# Mutating an antibody Fv against a fungal NAD(P)-binding domain protein

Target, an NAD(P)-binding domain-containing protein from Sordariomycetes (possibly a single domain of it): MSTVLVAGGTGSIGRAIVEALVEQGKFKVTVLGRKSNAELEERLGARVIATDYGTVDGLVSILEENKVDTVISALGGLAPPDAEKALIHAAEASSVTRRFIPSVFGVKYRPEYA

Starting Fv: VH: QVQLQQSGPGLVKPSGTLSLTCAVSGASISRGGLWSWVRQSPGRGLEWIGGINKDGETYYSPSLKSRVTMSVDQPKNQFSLHLTSVTAADTAVYYCARTNTIGIYWGQGTLVTVSS VL: DIQLTQSPSSLSVSVGDRVTITCRASQAIGKDLAWYQQKPGKAPKLLLYAASTLHSGVPSRFSGSGSGTDFTLTISSLQPEDFATYYCQHNDLPLFFGGGTKVEIK

A model of the two together, with the target as the first chain:
């Protein structure tokens, strides 16, 4: 199963992306957020990894340990400064990550969140 | 509060086809990820048979894939299993289940016996 | 194919005992391992996922550990409702199960 990571996946837009991927039943979905617990993960149908986006190396470790093929950014204005830049650098450095999709406004798959 | 209710014959003749249907209530089948069948027998334990998503894409156990087909009926909120060319070794409790990246959420199961 | 070997196949224990069950994978599976509890005549129920995360509503006396090939389920103080069979499961397609560990009253 392909592994897709959604950064900011617990926010309103990110959650819609996560839910759409989970509904397809063919992806392992991992979410980056501020906190994690079993109730949240089971509601989403996806693993949630807490991060502060503090270092590129820390993000590379998350991507490689979880075998993340594709990163989707749903980071918004409440994300830490430079979080998306750090995530792009981490996706570039990761030995397993092959695709980075910037925020939902840059992605053409708009299933109208159906 | 998703509920899974199985139906189908509990007795199947050797060389026949085992056919089961699982009705889903409390949620739409389109929201569940992968809808699976798992069987359990005293001799083989638990064995995943396969799964199907809302779009009809199937994933089958390598050991069973030559005999297995599955289907999904979104309007009826149901999914089905067909296992062909059955023998006594296919006697088991069959479970339908919802599967996602967290785990397996099981129905109650039903015994299917393959016997003359 | 992944093979999961559980040990022991059965245990005779008393209420209050600490119970440890192991599951060994034939190759590294990261943390893609779940644990299920099954009582006679009932379907399995999810206890833990991702090796160590408790399913919502599962008592804290249950815990899991491990990564790679070696995994452990622990019950810190066995309760009467914990007599059951426990299964580990590799939670990636195709799905594979361990052979089970039956926990019985002594």
């Amino acid at each position: 199963m392909s592994t897709v990571l959604v950064a900011g996946g617990t926010g309103s837009i990110g959650r819609a992306i996560v839910e759409a991927l989970v509904e397809q039943g063919k992806f392992k979905v991992t979410v980056l957020g501020r906190k994690s617990n079993a109730e949240l993960e089971e509601r989403l149908g996806a693993r949630v990894i807490a991060t502060d986006y503090g270092t590129v190396d820390g993000l590379v470790s998350i991507l490689e340990e979880n075998k993340v093929d594709t990163v989707i950014s749903a980071l918004g204005g409440l994300a830490p400064p430079d979080a998306e830049k750090a995530l792009i650098h981490a996706a570039e450095a990761s030995s397993v990550t092959r695709r980075f999709i910037p925020s939902v406004f840059g992605v053409k798959y708009r299933p109208e969140y159906a | 509060q998703v509920q899974l209710q199985q139906s189908g014959p509990g007795l199947v003749k050797p060389s026949g086809t085992l056919s089961l249907t699982c009705a889903v209530s409390g949620a739409s089948i389109s929201r569940g990820g992968l809808w699976s069948w798992v069987r359990q027998s005293p001799g083989r334990g638990l064995e995943w048979i396969g799964g199907i998503n809302k779009d009809g894409e199937t994933y089958y156990s390598p050991s069973l894939k030559s005999r297995v087909t599955m289907s999904v009926d979104q309007p009826k909120n149901q999914f089905s299993l067909h296992l062909t060319s059955v023998t006594a070794a296919d006697t088991a409790v069959y479970y339908c289940a919802r599967t996602n990246t967290i785990g397996i959420y099981w129905g109650q199961g039903t015994l299917v016996t393959v016997s003359s | 194919d992944i093979q999961l070997t559980q040990s022991p196949s059965s245990l005779s224990v008393s209420v209050g005992d600490r119970v440890t069950i192991t599951c060994r994978a034939s190759q590294a599976i990261g943390k893609d391992l779940a644990w299920y509890q099954q009582k006679p005549g009932k379907a399995p129920k999810l206890l833990l996922y991702a090796a160590s995360t408790l399913h919502s509503g599962v008592p804290s006396r249950f815990s899991g550990s491990g990564s790679g090939t070696d995994f452990t389920l622990t019950i810190s103080s066995l309760q009467p409702e914990d007599f059951a069979t426990y299964y580990c499961q590799h939670n990636d397609l195709p799905l594979f199960f361990g052979g089970g560990t039956k926990v019985e009253i002594k």

The target site combined two acidic helical stretches (Glu19 to Gln24 and Ala38 to Glu42), a loop and strand from Gly25 to Val29, the Gly45 to Arg47 loop, and Met1. Numbering is sequential along each chain, without an antibody numbering scheme. Every structure and outcome here was computed, and none was measured.

## 1. Heavy-chain Gly33Met

Following heavy-chain Gly33Met, the Fv was predicted to bind more weakly than the starting design, which remained the running best. This CDR-H1 glycine had only brushed target Val22, Glu23 and Gly25. With methionine, no reliable complex emerged, so contacts could not explain the loss.

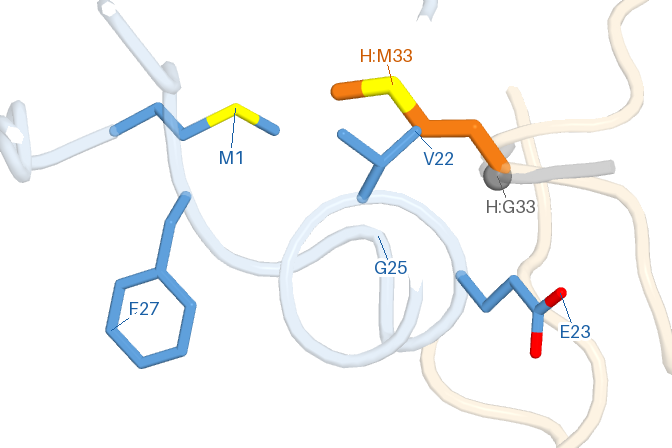
Heavy-chain Gly33Met near target Val22, Glu23 and Gly25, with the old side chain gray, the new one orange and target residues blue. These views use one predicted model apiece and draw its polar contacts as dashes; the description keeps to bonds found in a majority of the models.

## 2. Heavy-chain Gly33Lys and Tyr105Phe

Predicted binding under heavy-chain Gly33Lys and Tyr105Phe was severely impaired. The pair added a long, charged side chain near target Glu23 and removed a CDR-H3 hydroxyl near target Glu42. The binding mode became uncertain, and neither mutation could be blamed alone.

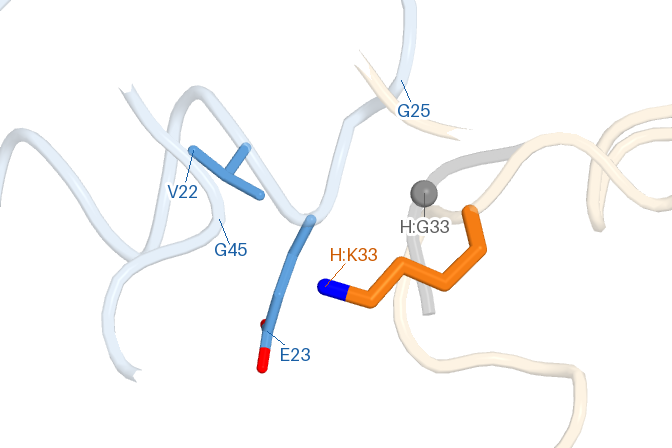
Heavy-chain Gly33Lys with target Val22, Glu23, Gly25 and Gly45.

## 3. Heavy-chain Gly32Asn and Thr101Asn

The heavy-chain Gly32Asn, Thr101Asn mutant was expected to bind more avidly than the running best, and replaced it. In CDR-H1, Gly32 had made no lasting contact, whereas Asn32 hydrogen-bonded to the backbone of target Arg43.

In CDR-H3, Thr101 had rested against target Lys28 and bonded to the Gly45 backbone. Asn101 kept both partners and added hydrogen bonds to the Phe27 and Val29 backbone. An amide both donates and accepts hydrogen bonds, which suits an exposed strand edge, though the credit could not be divided between the mutations. Heavy-chain Asp55, Tyr59 and Asn100 also gained contacts.

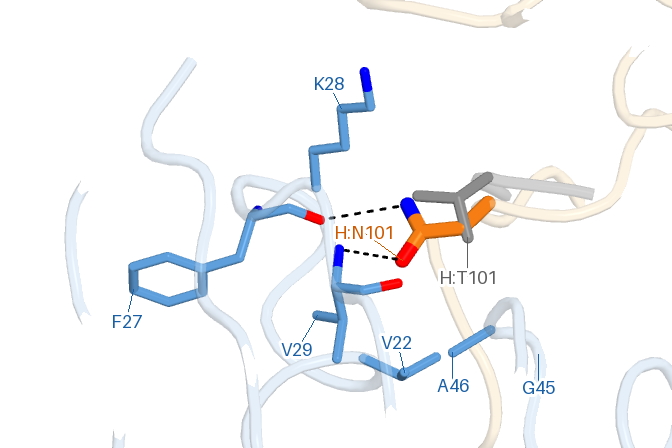
Heavy-chain Thr101Asn with target Phe27, Lys28, Val29 and Gly45.

## 4. Heavy-chain Asn53Lys

With heavy-chain Asn53Lys, predicted affinity decreased sharply relative to the running best. Asn53, in CDR-H2, had lain against target Gln24 and hydrogen-bonded to its backbone. The variant could not be placed reliably; perhaps lysine was too long to reproduce that close polar fit.

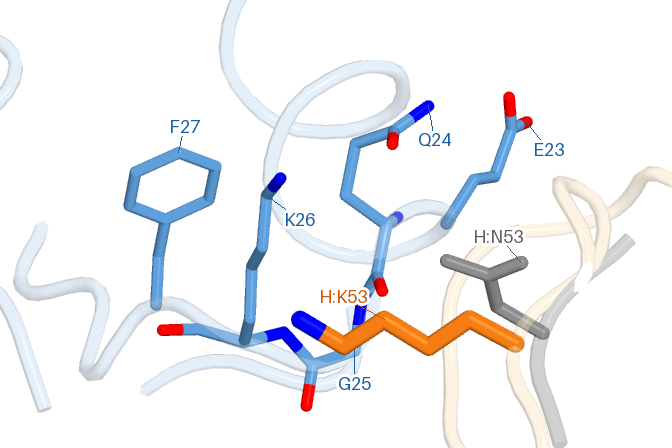
Heavy-chain Asn53Lys, laid onto the earlier design's pose, near target Gln24, Gly25 and Lys26.

## 5. Heavy-chain Gly33Val and Asn53Asp

Together, heavy-chain Gly33Val and Asn53Asp seemed highly unfavorable to predicted binding. No dependable pose was found. Aspartate lacks the amide donor that Asn53 may have offered the target Gln24 backbone, while branched valine could have strained CDR-H1. Their effects were not separated.

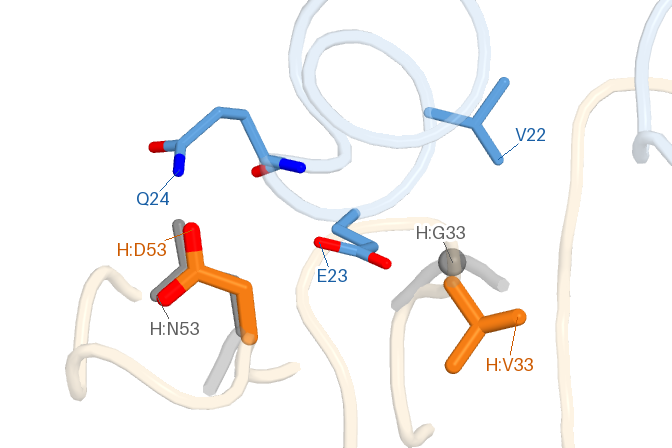
Heavy-chain Asn53Asp and Gly33Val, laid onto the earlier design's pose, near target Val22, Glu23 and Gln24.

## 6. Heavy-chain Leu34Thr

Following heavy-chain Leu34Thr, modelled binding was weaker. The CDR-H1 leucine had sat against target Gly25, which the shorter threonine only grazed. Heavy-chain Asn53 and Asp55 also lost contacts with target Gln24, as did Tyr59 with target Lys26, suggesting that leucine's bulk helped seat CDR-H2.

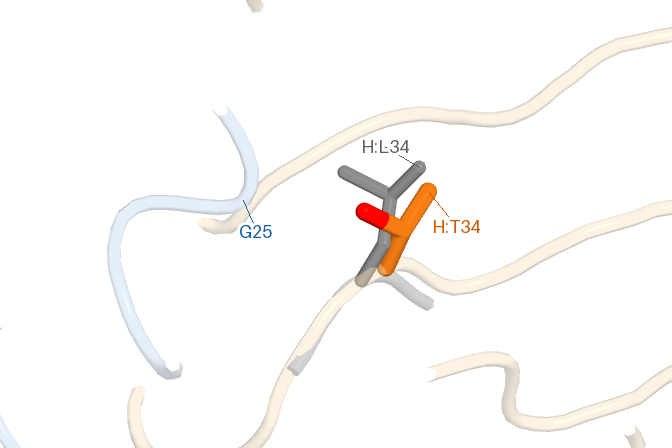
Heavy-chain Leu34Thr beside target Gly25.

## 7. Light-chain His55Arg

Computed binding under light-chain His55Arg was improved, and the variant became the running best. The CDR-L2 histidine had touched and hydrogen-bonded to target Glu42. Arginine stayed against that residue and formed a salt bridge. Its dependable positive charge probably suited the acidic helix better than a mostly neutral histidine.

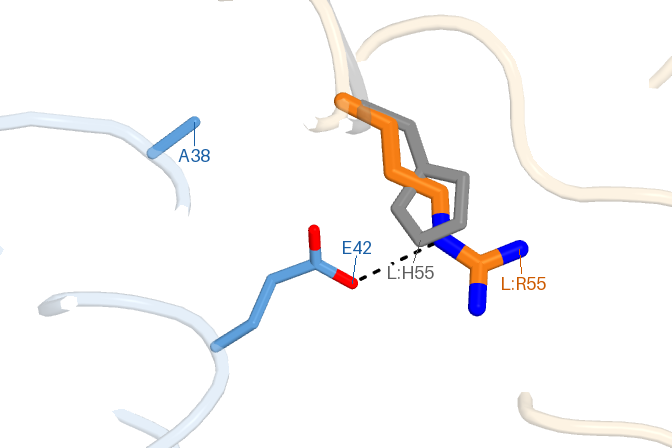
Light-chain His55Arg with target Ala38 and Glu42.

## 8. Light-chain Asp92Ser

The light-chain Asp92Ser mutant was expected to bind about as well as the running best, and was not carried forward. Both residues at this CDR-L3 position made only glancing contact with target Met1. Gains and losses elsewhere may have cancelled: light-chain Ser56, for example, gained a hydrogen bond to target Glu42 while heavy-chain Tyr105 lost one.

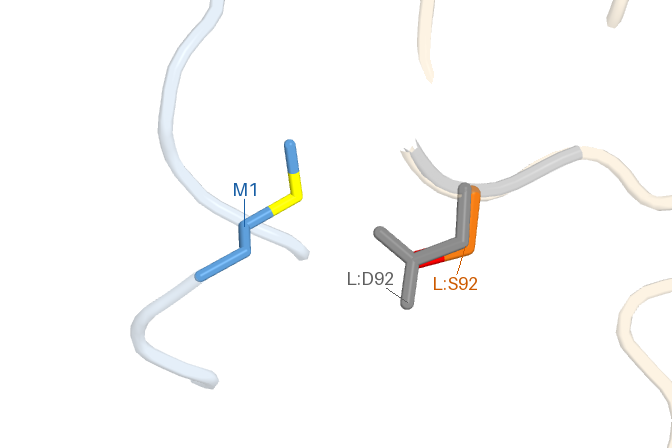
Light-chain Asp92Ser near target Met1.

## 9. Heavy-chain Asn100Thr and light-chain Asp32Gln

With heavy-chain Asn100Thr and light-chain Asp32Gln, predicted affinity fell far below the running best. Asn100 in CDR-H3 had lain against target Gly45, and Asp32 in CDR-L1 had formed a salt bridge with target Lys28. The variant gave no trustworthy complex. Neutral glutamine cannot keep that charge pair, a plausible cause, but the threonine might also have contributed.

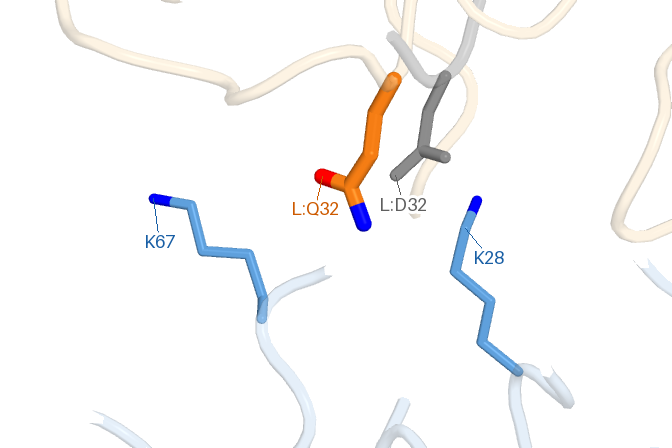
Light-chain Asp32Gln with target Lys28 and Lys67.

## 10. Heavy-chain Gly33Tyr

Placed in the running best, heavy-chain Gly33Tyr appeared strongly unfavorable to modelled binding. Glycine had skimmed target Val22 and Glu23, and with tyrosine the pose was unresolved. A broad, rigid ring may have fitted poorly beside this helix.

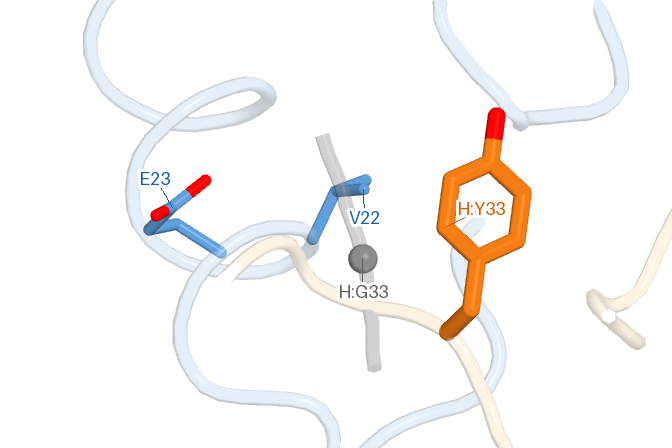
Heavy-chain Gly33Tyr near target Val22 and Glu23.

## 11. Heavy-chain Gly33Phe

Following heavy-chain Gly33Phe, the Fv was predicted to bind much more weakly. Phenylalanine found no consistent partner on the target. Heavy-chain Asn32 and Tyr105 lost their hydrogen bonds, and light-chain Asp32 lost its packing against target Lys28. Since both aromatics fared badly, the ring seemed a likelier problem than tyrosine's hydroxyl.

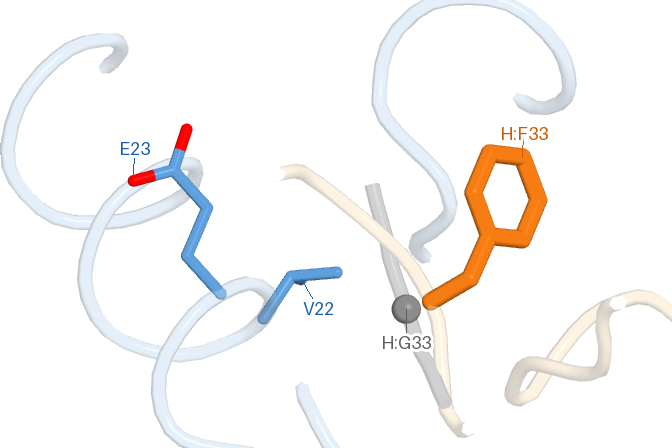
Heavy-chain Gly33Phe near target Val22 and Glu23.

## 12. Heavy-chain Gly33Met

Predicted binding under heavy-chain Gly33Met was greatly improved, making this the running best. Where glycine had hardly reached the target, methionine nestled against Met1 and Val22. Its flexible, unbranched side chain could presumably follow a nonpolar surface that rings could not. Heavy-chain Asn53 gained a hydrogen bond to the target Gly25 backbone and Arg31 settled against target Glu23, although heavy-chain Asn32, Lys54 and Tyr59 each gave up a contact.

The same mutation had lowered predicted binding in variant 1. The Fv had since acquired heavy-chain Asn32 and Asn101 and light-chain Arg55, which may have established a pose that methionine could exploit. Which of them mattered was not resolved.

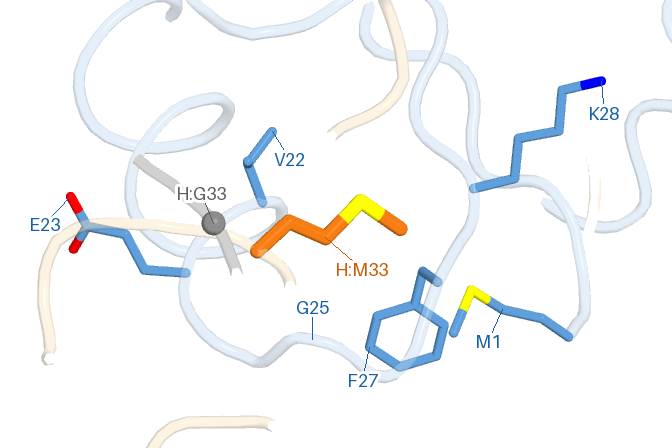
Heavy-chain Gly33Met with target Met1, Val22, Glu23 and Gly25.

## 13. Heavy-chain Asn101Trp

The heavy-chain Asn101Trp mutant was expected to bind far less avidly than the running best. Asn101 had hydrogen-bonded to the backbone of target Val29 and Gly45. Tryptophan left no convincing pose, probably because its large ring could not fit where the small polar threonine and asparagine had.

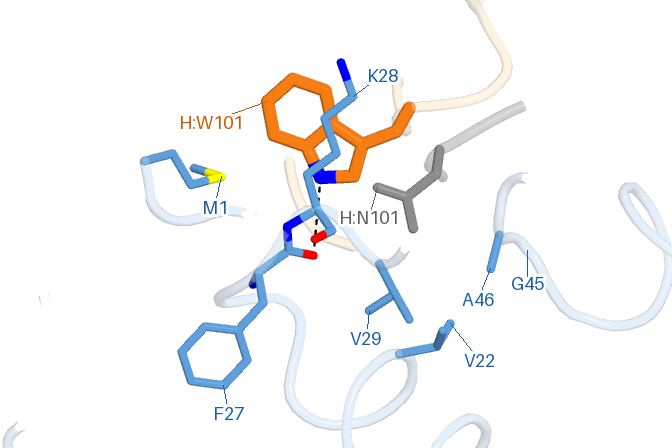
Heavy-chain Asn101Trp with target Phe27, Lys28, Val29 and Gly45.

## 14. Heavy-chain Arg31Lys and light-chain Thr53Leu

With heavy-chain Arg31Lys and light-chain Thr53Leu, computed affinity decreased. In CDR-H1, lysine kept arginine's salt bridge to target Glu23 but not its packing. In CDR-L2, leucine lost threonine's contact with target Ala38 and only brushed Glu41 and Arg47. A salt bridge that light-chain Asp92 had by then formed with target Lys28 also disappeared. Either mutation could have loosened the fit.

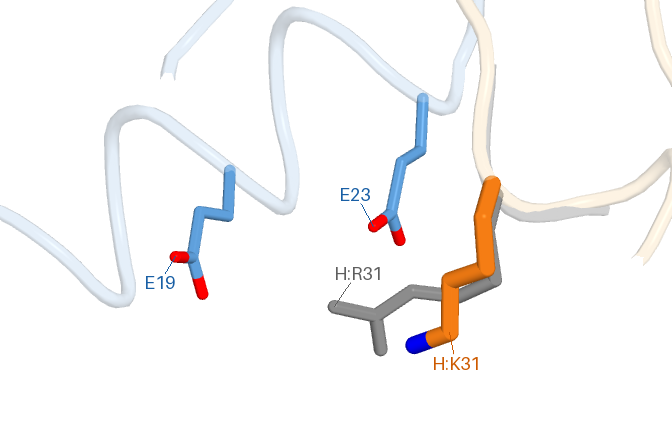
Heavy-chain Arg31Lys with target Glu19 and Glu23.

## 15. Heavy-chain Tyr59Phe

Heavy-chain Tyr59Phe appeared unfavorable to predicted binding. The CDR-H2 ring still met target Met1, but without the hydroxyl its hydrogen bond to the Gly25 backbone was gone. Heavy-chain Asn53 also lost its bond to Gly25, and light-chain Asp92 its salt bridge. The hydroxyl likely helped hold the target loop in place.

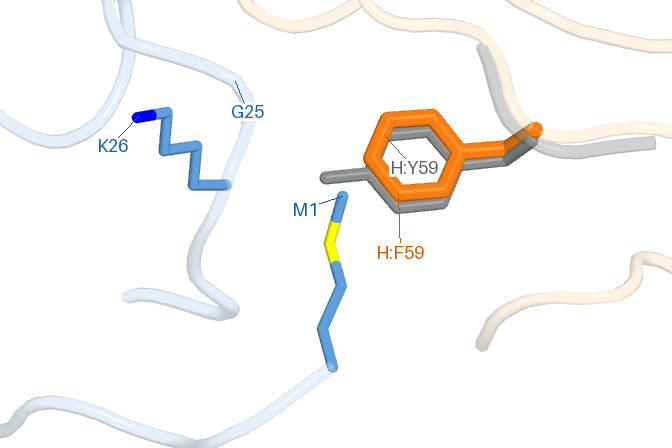
Heavy-chain Tyr59Phe with target Met1, Gly25 and Lys26.

## 16. Light-chain Leu54Arg and Ser56Lys

Following light-chain Leu54Arg and Ser56Lys, the Fv was predicted to bind about as strongly as before, and neither mutation was kept. Position 54 in CDR-L2 stayed at the margin of target Ala38. Lys56 formed a salt bridge with target Glu39, which serine had scarcely reached. Such peripheral charge pairs often add little, because water competes for both partners.

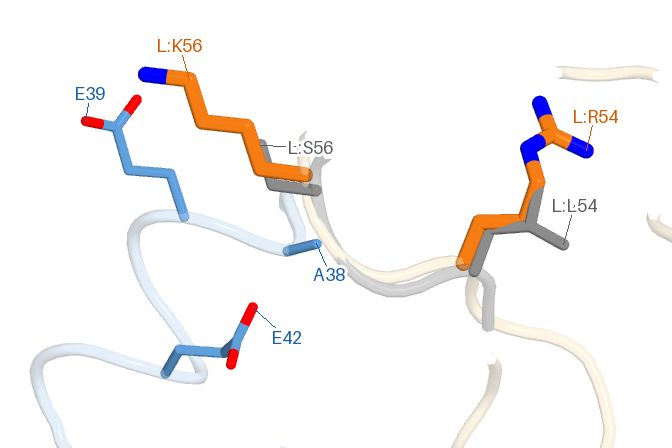
Light-chain Ser56Lys and Leu54Arg with target Ala38, Glu39 and Glu42.

## The best design and what the target favored

Variant 12 was the best overall, carrying heavy-chain Gly32Asn, Gly33Met and Thr101Asn and light-chain His55Arg. Its interface was modelled with confidence, and its predicted binding was far better than at the start.

Final Fv: VH: QVQLQQSGPGLVKPSGTLSLTCAVSGASISRNMLWSWVRQSPGRGLEWIGGINKDGETYYSPSLKSRVTMSVDQPKNQFSLHLTSVTAADTAVYYCARTNNIGIYWGQGTLVTVSS VL: DIQLTQSPSSLSVSVGDRVTITCRASQAIGKDLAWYQQKPGKAPKLLLYAASTLRSGVPSRFSGSGSGTDFTLTISSLQPEDFATYYCQHNDLPLFFGGGTKVEIK

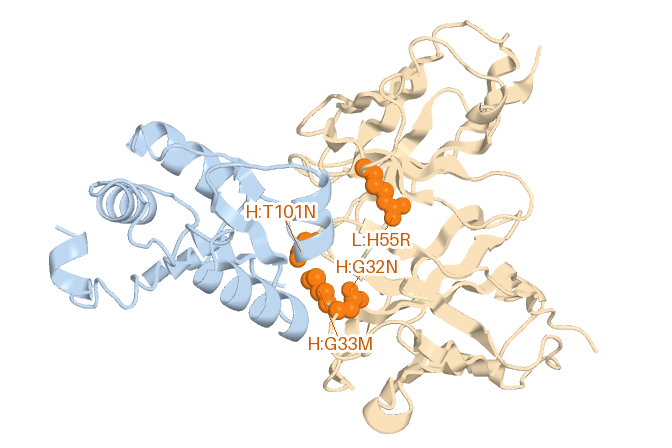
The final complex, with the target pale blue, the Fv pale orange and side chains that differ from the start as orange spheres.

The predictions favored compact polar groups against exposed target backbone: heavy-chain Asn101 at Val29 and Gly45, Asn53 at Gln24 and Gly25, and the Tyr59 hydroxyl at Gly25. They favored leucine at heavy-chain 34 and flexible methionine at 33, against target Met1 and Val22, though methionine helped only after other mutations were in place.

Complementary charges flanked this core. Light-chain Arg55 paired with target Glu42 and heavy-chain Arg31 with Glu23, while light-chain Asp32 and Asp92 met target Lys28 and heavy-chain Glu57 met Lys26. Heavy-chain Ile102 and light-chain Tyr49, never varied, covered the region around target Glu41.

The predictions argued against aromatic rings at heavy-chain 33 or 101, lysine at 53, threonine at 34 and removal of the Tyr59 hydroxyl. Extra positive charge at light-chain 54 and 56 brought no predicted gain.